User: The target is a PKD domain-containing protein from unclassified Bacteroidota, possibly just one domain of it, and the binder is a nanobody.

Target sequence: MHVTLNSLKMKKFIPVILIVSFLFVESGCKKAIDDALDCSLESILLSVDAQIDSTNQKLVHFEFINNDTEGKFTLDSEIKWDFGDGKTETSTNHKIDHTYAGPGDYDVKATYTLRKGKDSCTGPKEIPVSIH

Starting design: QVQLVESGGGLVQAGGSLRLSCAASESFSSFEAVGWFRQAPGPEREFVATISLITGSTYYRNSVKGRFTISRDNAKNTVYLQMNNMKPEDTAVYYCAAQRRPTREYPSNRIYWGQGTQVTVSS

This is the structural model for those sequences.
């Protein structure tokens, strides 16, 4: 293979440019990704708690909890709740009560939003509830 | 109560390797995720790696990808962090965290933390 770059010059030049651009972009992307918000990574810090009321066994007290004690992220005050019985509601303080119409097994989904600076992400937390 | 105990910390030369262990007082079958966090001198604890105990999927902070590996050994009820090609910036107290799997009997996915293990990387 000669060093001369005629009609194939763009192909050889393109690989060299791509290698340099790849290394530069990858280095910058790695730093940016390390600083970015990713709900797949941060979800371990988020909990849902469901407590069945002590006197009304069809009433459930839900709480969405941010366990990030270091304050790296902000959890939006709004949590969107799907109670698994066809009903949905949005809480504004991470807590919500829901009364089920009857006994059954319900799959609850809480949809949250995390923020860090201009970055945001959303994700679900799922919790099973059994009403007797 | 659930207890998590980290071990395997210590002093290592730059470029060296350490393996951290996180052992739990109850079966990891009760948990849906385990993660490693670290805190250098300063106020901020940062994410390092997470493994889903449901899917086996792993997630890494980009600065440790290719150098660190999170894994589990169900027979020993232990999660590991293998740290290779270590750098001075990896110096920190390393914490294990585990998130309980919610069930219909216990509908909460609480998080438990270990007490931490010191890792120091010297040049």
């Amino acid at each position: 293979m000669h060093v001369t770059l005629n009609s194939l010059k763009m192909k050889k030049f393109i690989p060299v440019i791509l290698i340099v651009s790849f290394l530069f972009v990858e280095s910058g992307c790695k730093k940016a990704i390390d600083d970015a918000l990713d709900c797949s990574l941060e979800s371990i810090l988020l909990s849902v708690d469901a407590q069945i009321d002590s006197t009304n066994q069809k009433l459930v007290h839900f709480e969405f909890i941010n366990n990030d004690t270091e304050g790296k992220f902000t959890l939006d005050s709004e949590i969107k709740w799907d109670f698994g019985d066809g009903k949905t509601e949005t809480s504004t303080n991470h807590k919500i009560d829901h009364t089920y119409a009857g006994p059954g097994d319900y799959d609850v989904k809480a949809t949250y939003t995390l923020r860090k600076g201009k970055d945001s992400c959303t994700g679900p937390k799922e919790i099973p509830v059994s009403i007797h | 109560q659930v207890q998590l105990v980290e071990s395997g910390g210590g002093l290592v030369q730059a470029g060296g390797s350490l393996r951290l262990s996180c052992a739990a007082s109850e079966s990891f079958s009760s948990f849906e995720a385990v993660g490693w966090f670290r805190q250098a001198p300063g106020p901020e604890r940062e994410f390092v790696a997470t493994i889903s105990l449901i899917t086996g999927s792993t997630y890494y902070r980009n600065s440790v990808k290719g150098r660190f590996t999170i894994s589990r050994d169900n027979a020993k009820n232990t999660v590991y962090l293998q740290m290779n090609n270590m750098k001075p910036e990896d110096t920190a107290v390393y914490y294990c965290a585990a998130q309980r799997r919610p069930t219909r009997e216990y509908p909460s996915n609480r998080i438990y933390w270990g007490q931490g293990t010191q890792v120091t990387v010297s040049s």

How does this design sit on the target?

Reply: Every structure and binding effect here is a computed prediction, not an experimental measurement. Numbering is sequential along each chain, without an antibody scheme.

The binder's CDR3 loop lies along a target strand, with Pro107 and Asn109 pairing backbones with the target's Ala50 and Val48. Nearby, the binder's Arg104 forms salt bridges with the target's Asp105 and Asp107. The binder's Ala33, Phe37, Phe47 and Ile111 cover a helical patch formed by the target's Leu41, Ile44 and Leu45.

User: Should the variant with Y59L and R104S be considered a downgrade from the starting design?

Reply: Yes, a large predicted downgrade. In CDR2, Tyr59 rests against the target's Ser40 and Leu41, while Arg104 supplies its salt bridges and hydrogen bonds to the backbone of the target's Tyr106 and Val129. The variant cannot be placed reliably, so its contacts are unknown. Losing the charge or the ring could matter, but this step cannot separate them. The starting design remains the running best.

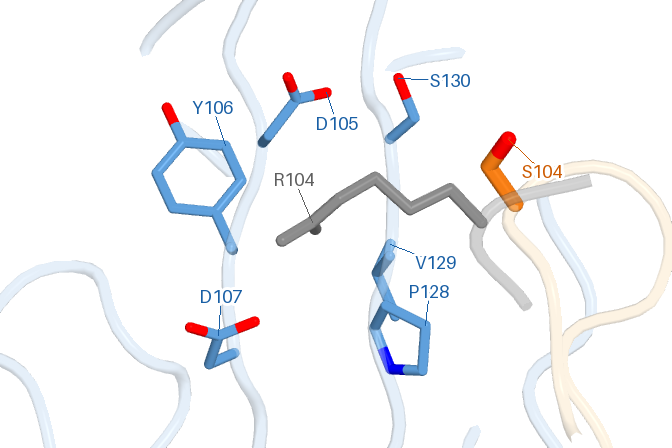
R104S near the target's Asp105, Asp107 and Ser130, with the old side chain gray, the new one orange and target residues blue. Each close-up shows one of several predicted models, with close polar atoms joined by dashes; a bond that most other predictions lack is treated as absent in the text.

User: Could G56Y with P107M give the binder a tighter hold?

Reply: Yes, a tighter hold is predicted. Position 56 in CDR2 makes no lasting contact as glycine or tyrosine. Met107 keeps proline's backbone pairing with the target's Ala50 and its contact with Ile127, and also reaches Ile52 and Val129. A long, flexible side chain plausibly suits this hydrophobic surface, though the gain belongs to the pair. Both replacements are carried forward.

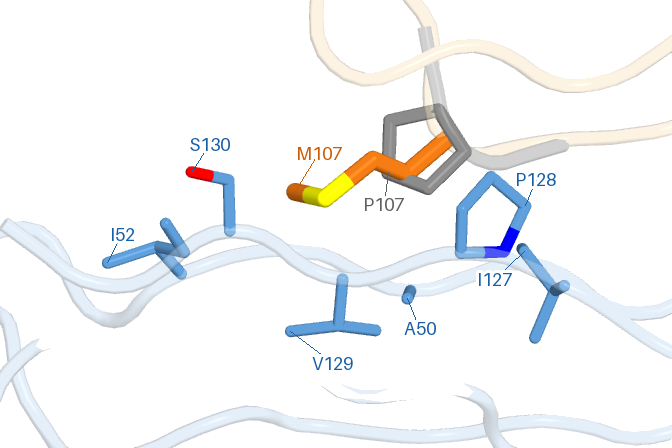
P107M beside the target's Ala50, Ile52, Ile127 and Val129.

User: What are M107P and R110Q likely to do to binding?

Reply: Likely diminish it, according to the predictions. Pro107 keeps its hold on the target's Ala50 but gives up Ile52, Ile127 and Val129. Also in CDR3, Arg110 only grazes the target's Ser47, and Gln110 makes no lasting contact. The binder's Ser108 lets go of the target's Asp49 too. Lost hydrophobic coverage is a plausible cause, although either replacement could contribute. Neither is kept.

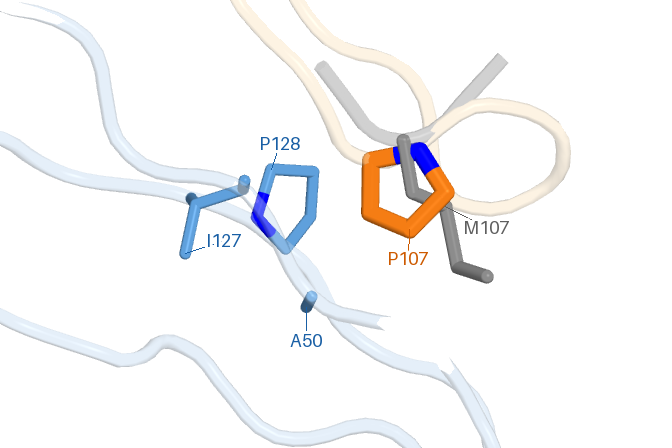
M107P near the target's Ala50, Ile127 and Pro128, with the old binder overlaid on the new pose.

User: Suppose A33F were present. Would this become a poorer binder?

Reply: Yes, a poorer one in the model. Ala33 in CDR1 sits against the target's Ile44, whereas phenylalanine finds no stable contact. The binder moves, its Phe37 and Gln99 lose Ile44, and its Tyr59 loses the target's Ser40. The ring is probably too bulky for this spot, and alanine stays.

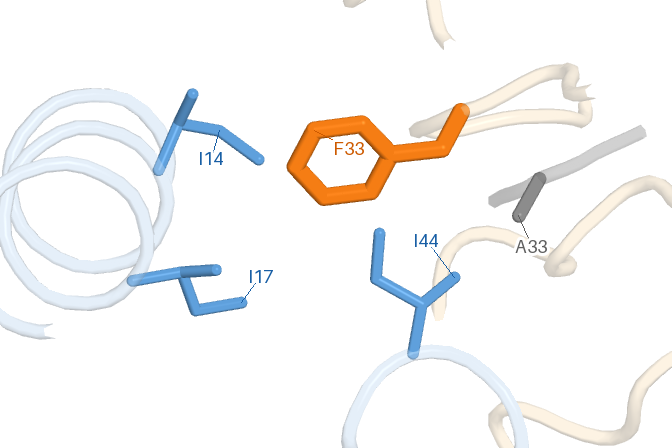
A33F with the target's Ile14, Ile17 and Ile44.

User: Does the S30R variant show enhanced affinity over the running best?

Reply: No, the predicted affinity is comparable. Neither serine nor arginine at this CDR1 position engages the target consistently, so the added charge apparently has no partner. The running best is unchanged.

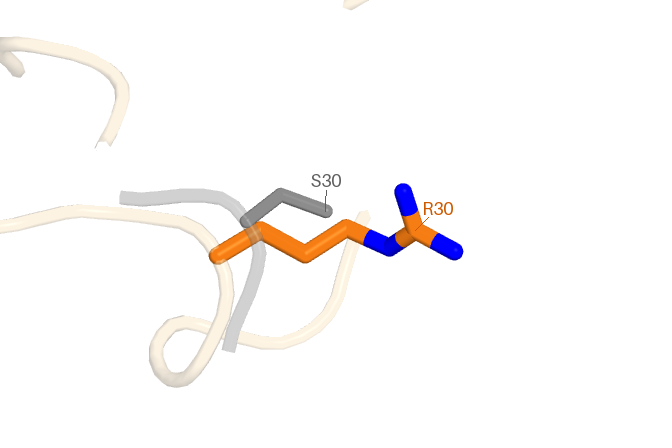
S30R, with no target residue near enough to be drawn.

User: Are S108A and N109V together likely to strengthen binding?

Reply: No, they are predicted to weaken it greatly. In CDR3, Ser108 hydrogen-bonds to the target's Asp49, while alanine only brushes that area. Val109 retains the backbone pairing with the target's Val48, but loses asparagine's side-chain bond to that backbone, along with a hydrogen bond to Ser47. The binder also shifts. This strand seems to need polar partners, though the cost cannot be divided between the replacements. Both are dropped.

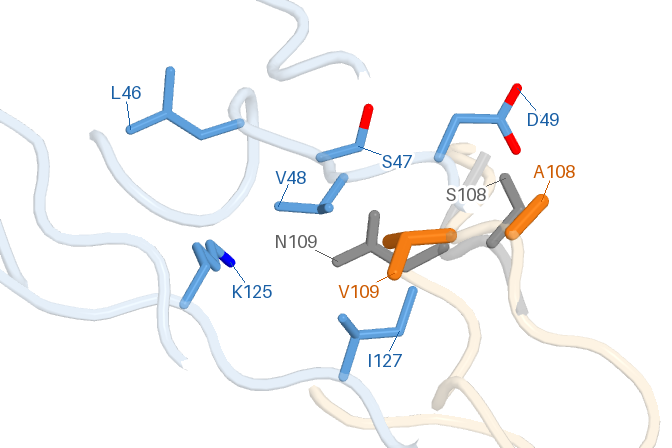
S108A and N109V along the target's Ser47, Val48 and Asp49.

User: Would R104S with R110N count as a downgrade from the running best?

Reply: Yes, a predicted downgrade. In the running best's model, Arg104 only lies against the target's Ser130, and serine makes faint contact there and with Pro128. Position 110 skims the target's Ser47 either way. The binder's Glu32 even gains a salt bridge with the target's Lys125, so the contacts explain little. Removing positive charges near an acidic surface may be the cost. Both arginines stay.

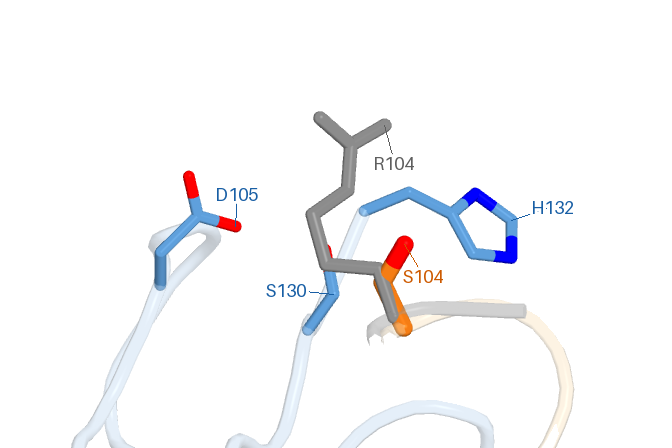
R104S near the target's Asp105, Ser130 and His132.

User: Could S108D tighten the binder's hold?

Reply: No, a looser hold is expected. Serine's hydrogen bond to the target's Asp49 gives way to two negative charges side by side. That repulsion probably outweighs new contacts elsewhere, between the binder's Glu32 and the target's Lys125, and the binder's Thr50 and the target's Leu41. Ser108 is retained.

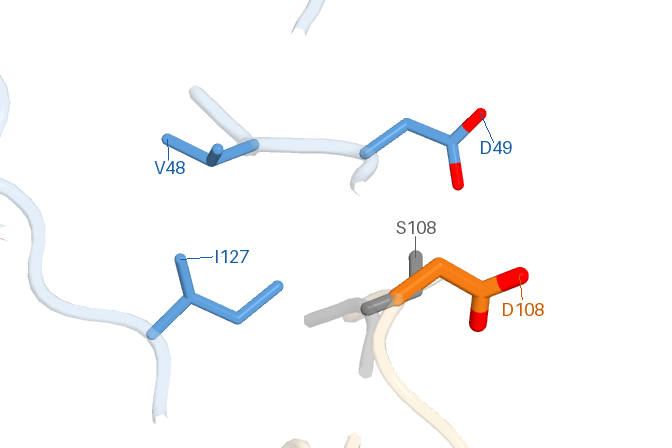
S108D beside the target's Val48, Asp49 and Ile127.

User: What's I111Y likely to do to binding?

Reply: Likely enhance it, the model suggests. Ile111, late in CDR3, touches the target's Ile44, Leu45 and Asn67. Tyrosine keeps Asn67 and hydrogen-bonds to the backbone of Ile44.

The binder settles differently. Its Phe37 trades the target's Ile44 and Leu45 for Asn67, its Phe47 leaves Leu41, its Thr50 meets Ile44, and its Tyr59 hydrogen-bonds to Glu42. The gain may come from the new hydroxyl's bond, the rearrangement or both. Tyr111 joins the running best.

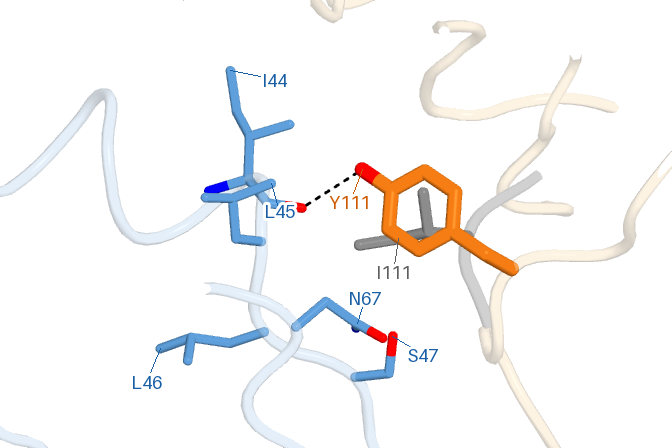
I111Y among the target's Ile44, Leu45 and Asn67.

User: Suppose R110Y were present. Would the binder be poorer for it?

Reply: Yes, much poorer by prediction. In the current pose, Arg110 forms salt bridges with the target's Asp49 and Glu63 and lies against Ile65. Tyrosine is uncharged and hardly reaches the target's Ser47 and Asp49. The binder moves, and among other changes its Tyr59 loses the bond to the target's Glu42. The acidic pair appears to call for a positive charge, and Arg110 stays.

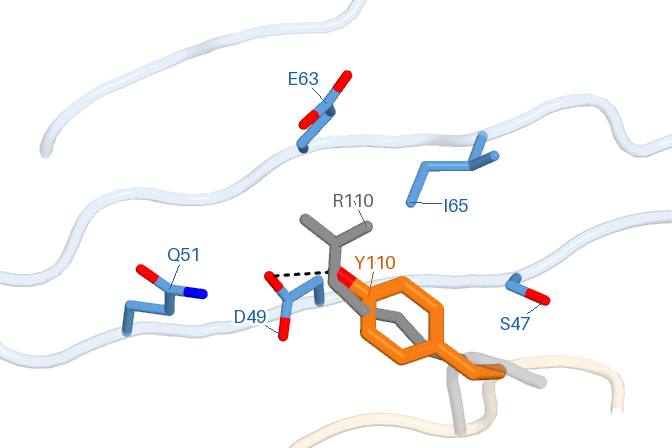
R110Y facing the target's Asp49, Glu63 and Ile65.

User: Does the P102M variant show enhanced affinity over the running best?

Reply: Yes, its computed affinity is enhanced. Pro102 in CDR3 rests on the target's Ile127 and Pro128. Methionine keeps both and extends to Val48, while the binder's Met107 gives up Ile127. The longer side chain probably fills the hydrophobic space between the target's strands more fully. Met102 is carried forward.

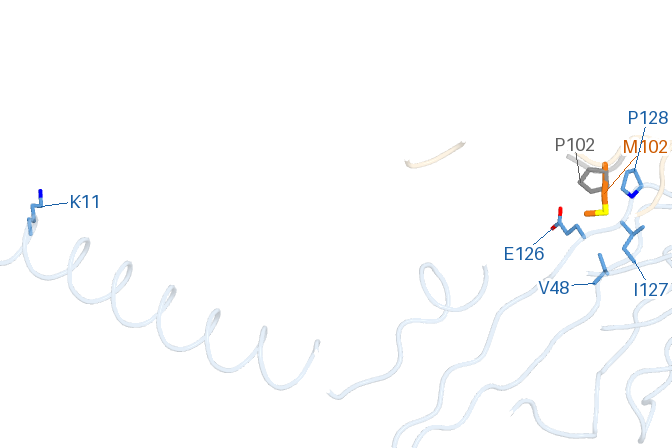
P102M against the target's Val48, Ile127 and Pro128.

User: Is M107P combined with R110Y likely to strengthen binding?

Reply: No, the prediction is far weaker binding. Met107 pairs with the backbone of the target's Ala50 and covers Ile52, Pro128 and Val129, but proline here merely grazes Pro124. Tyr110 abandons arginine's salt bridges for the target's Glu126 and Pro128. With the binder displaced, its Tyr59 also loses the target's Glu42 and Lys72. CDR3 seems to have slipped off its strand, and neither replacement is kept.

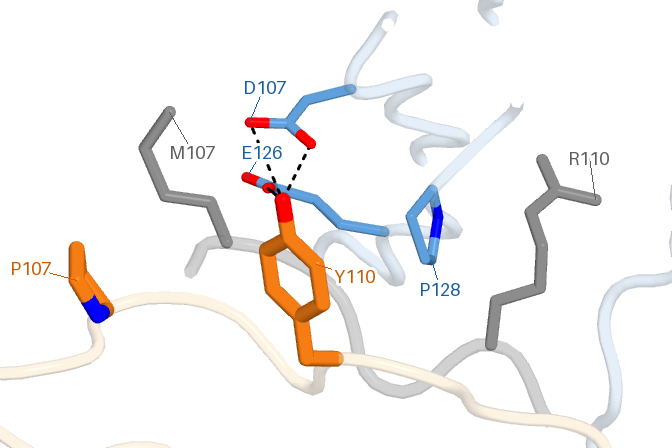
M107P and R110Y near the target's Asp107, Glu126 and Pro128, with the old binder overlaid on the new pose.

User: Should M107T be considered a downgrade from the running best?

Reply: Yes, the model marks it as a downgrade. Threonine preserves the backbone pairing with the target's Ala50 and adds a side-chain hydrogen bond to that backbone, but loses Ile52, Pro128 and Val129. Because this replacement comes alone, it suggests that hydrophobic reach is worth more here than an extra polar bond. Met107 remains.

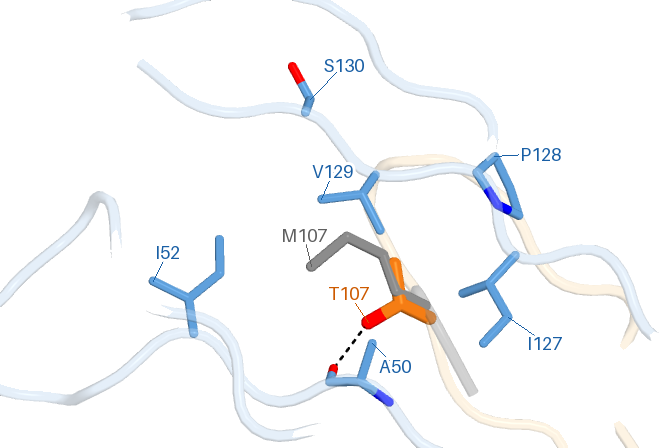
M107T beside the target's Ala50, Ile52, Pro128 and Val129.

User: Could R110Q give a tighter hold on the target?

Reply: No, the modelled hold is looser. Glutamine still lies against the target's Asp49 and Ile65 and hydrogen-bonds to Asp49, but it cannot make arginine's salt bridges with Asp49 and Glu63. With so much else preserved, charge is the likely difference. Arg110 is retained.

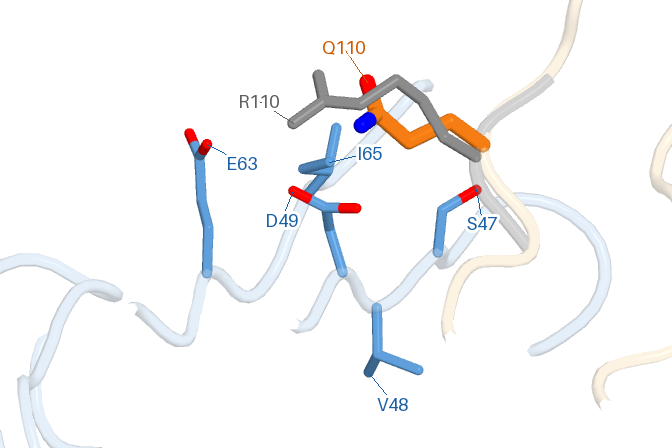
R110Q near the target's Asp49, Glu63 and Ile65.

User: What's I51V likely to do to binding?

Reply: Likely nothing, going by the prediction. At this CDR2 position, isoleucine and valine both have only glancing contact with the target's Ile44, so trimming a methyl group presumably matters little. The binder's Glu44 picks up a contact with the target's Thr69 without evident benefit. The running best stands.

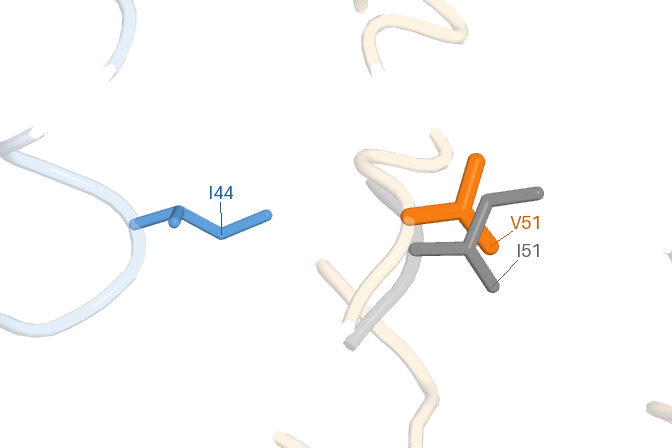
I51V near the target's Ile44.

User: Which design is best overall, and what does this target want from a binder?

Reply: The best carries G56Y, P102M, P107M and I111Y. It is predicted to bind far better than the start, with a confidently modelled interface.

Final design: QVQLVESGGGLVQAGGSLRLSCAASESFSSFEAVGWFRQAPGPEREFVATISLITYSTYYRNSVKGRFTISRDNAKNTVYLQMNNMKPEDTAVYYCAAQRRMTREYMSNRYYWGQGTQVTVSS

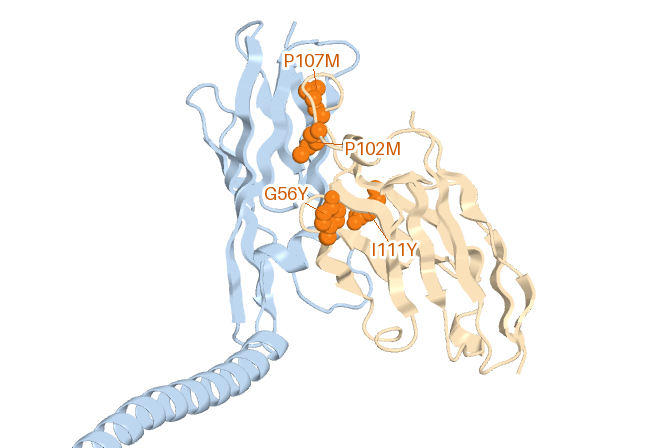
The whole final complex, with the target pale blue, the binder pale orange and side chains that differ from the start as orange spheres.

The predictions favor a CDR3 that pairs backbones with the target's Val48 and Ala50, supported by long hydrophobic side chains: Met102 against the target's Val48, Ile127 and Pro128, and Met107 against Ile52, Pro128 and Val129. Along that strand they favor neutral hydrogen-bonding residues, Ser108 and Asn109, and a positive Arg110 facing the target's Asp49 and Glu63. The binder's Arg104 bridges the target's Asp105 and Asp107, although it and Asn109 are never varied alone.

At the target's helix, they favor a small Ala33 and a Tyr111 that bonds to the backbone of the target's Ile44, with the binder's Tyr59 reaching Glu42 and Lys72. The replacements at binder positions 30 and 51 make little difference, and Tyr56 has no demonstrated role of its own.

The predictions argue against a bulky ring at binder position 33, a short side chain at 107, a negative charge at 108, stripping the polar groups from 108 and 109 together, and losing the positive charge at 110.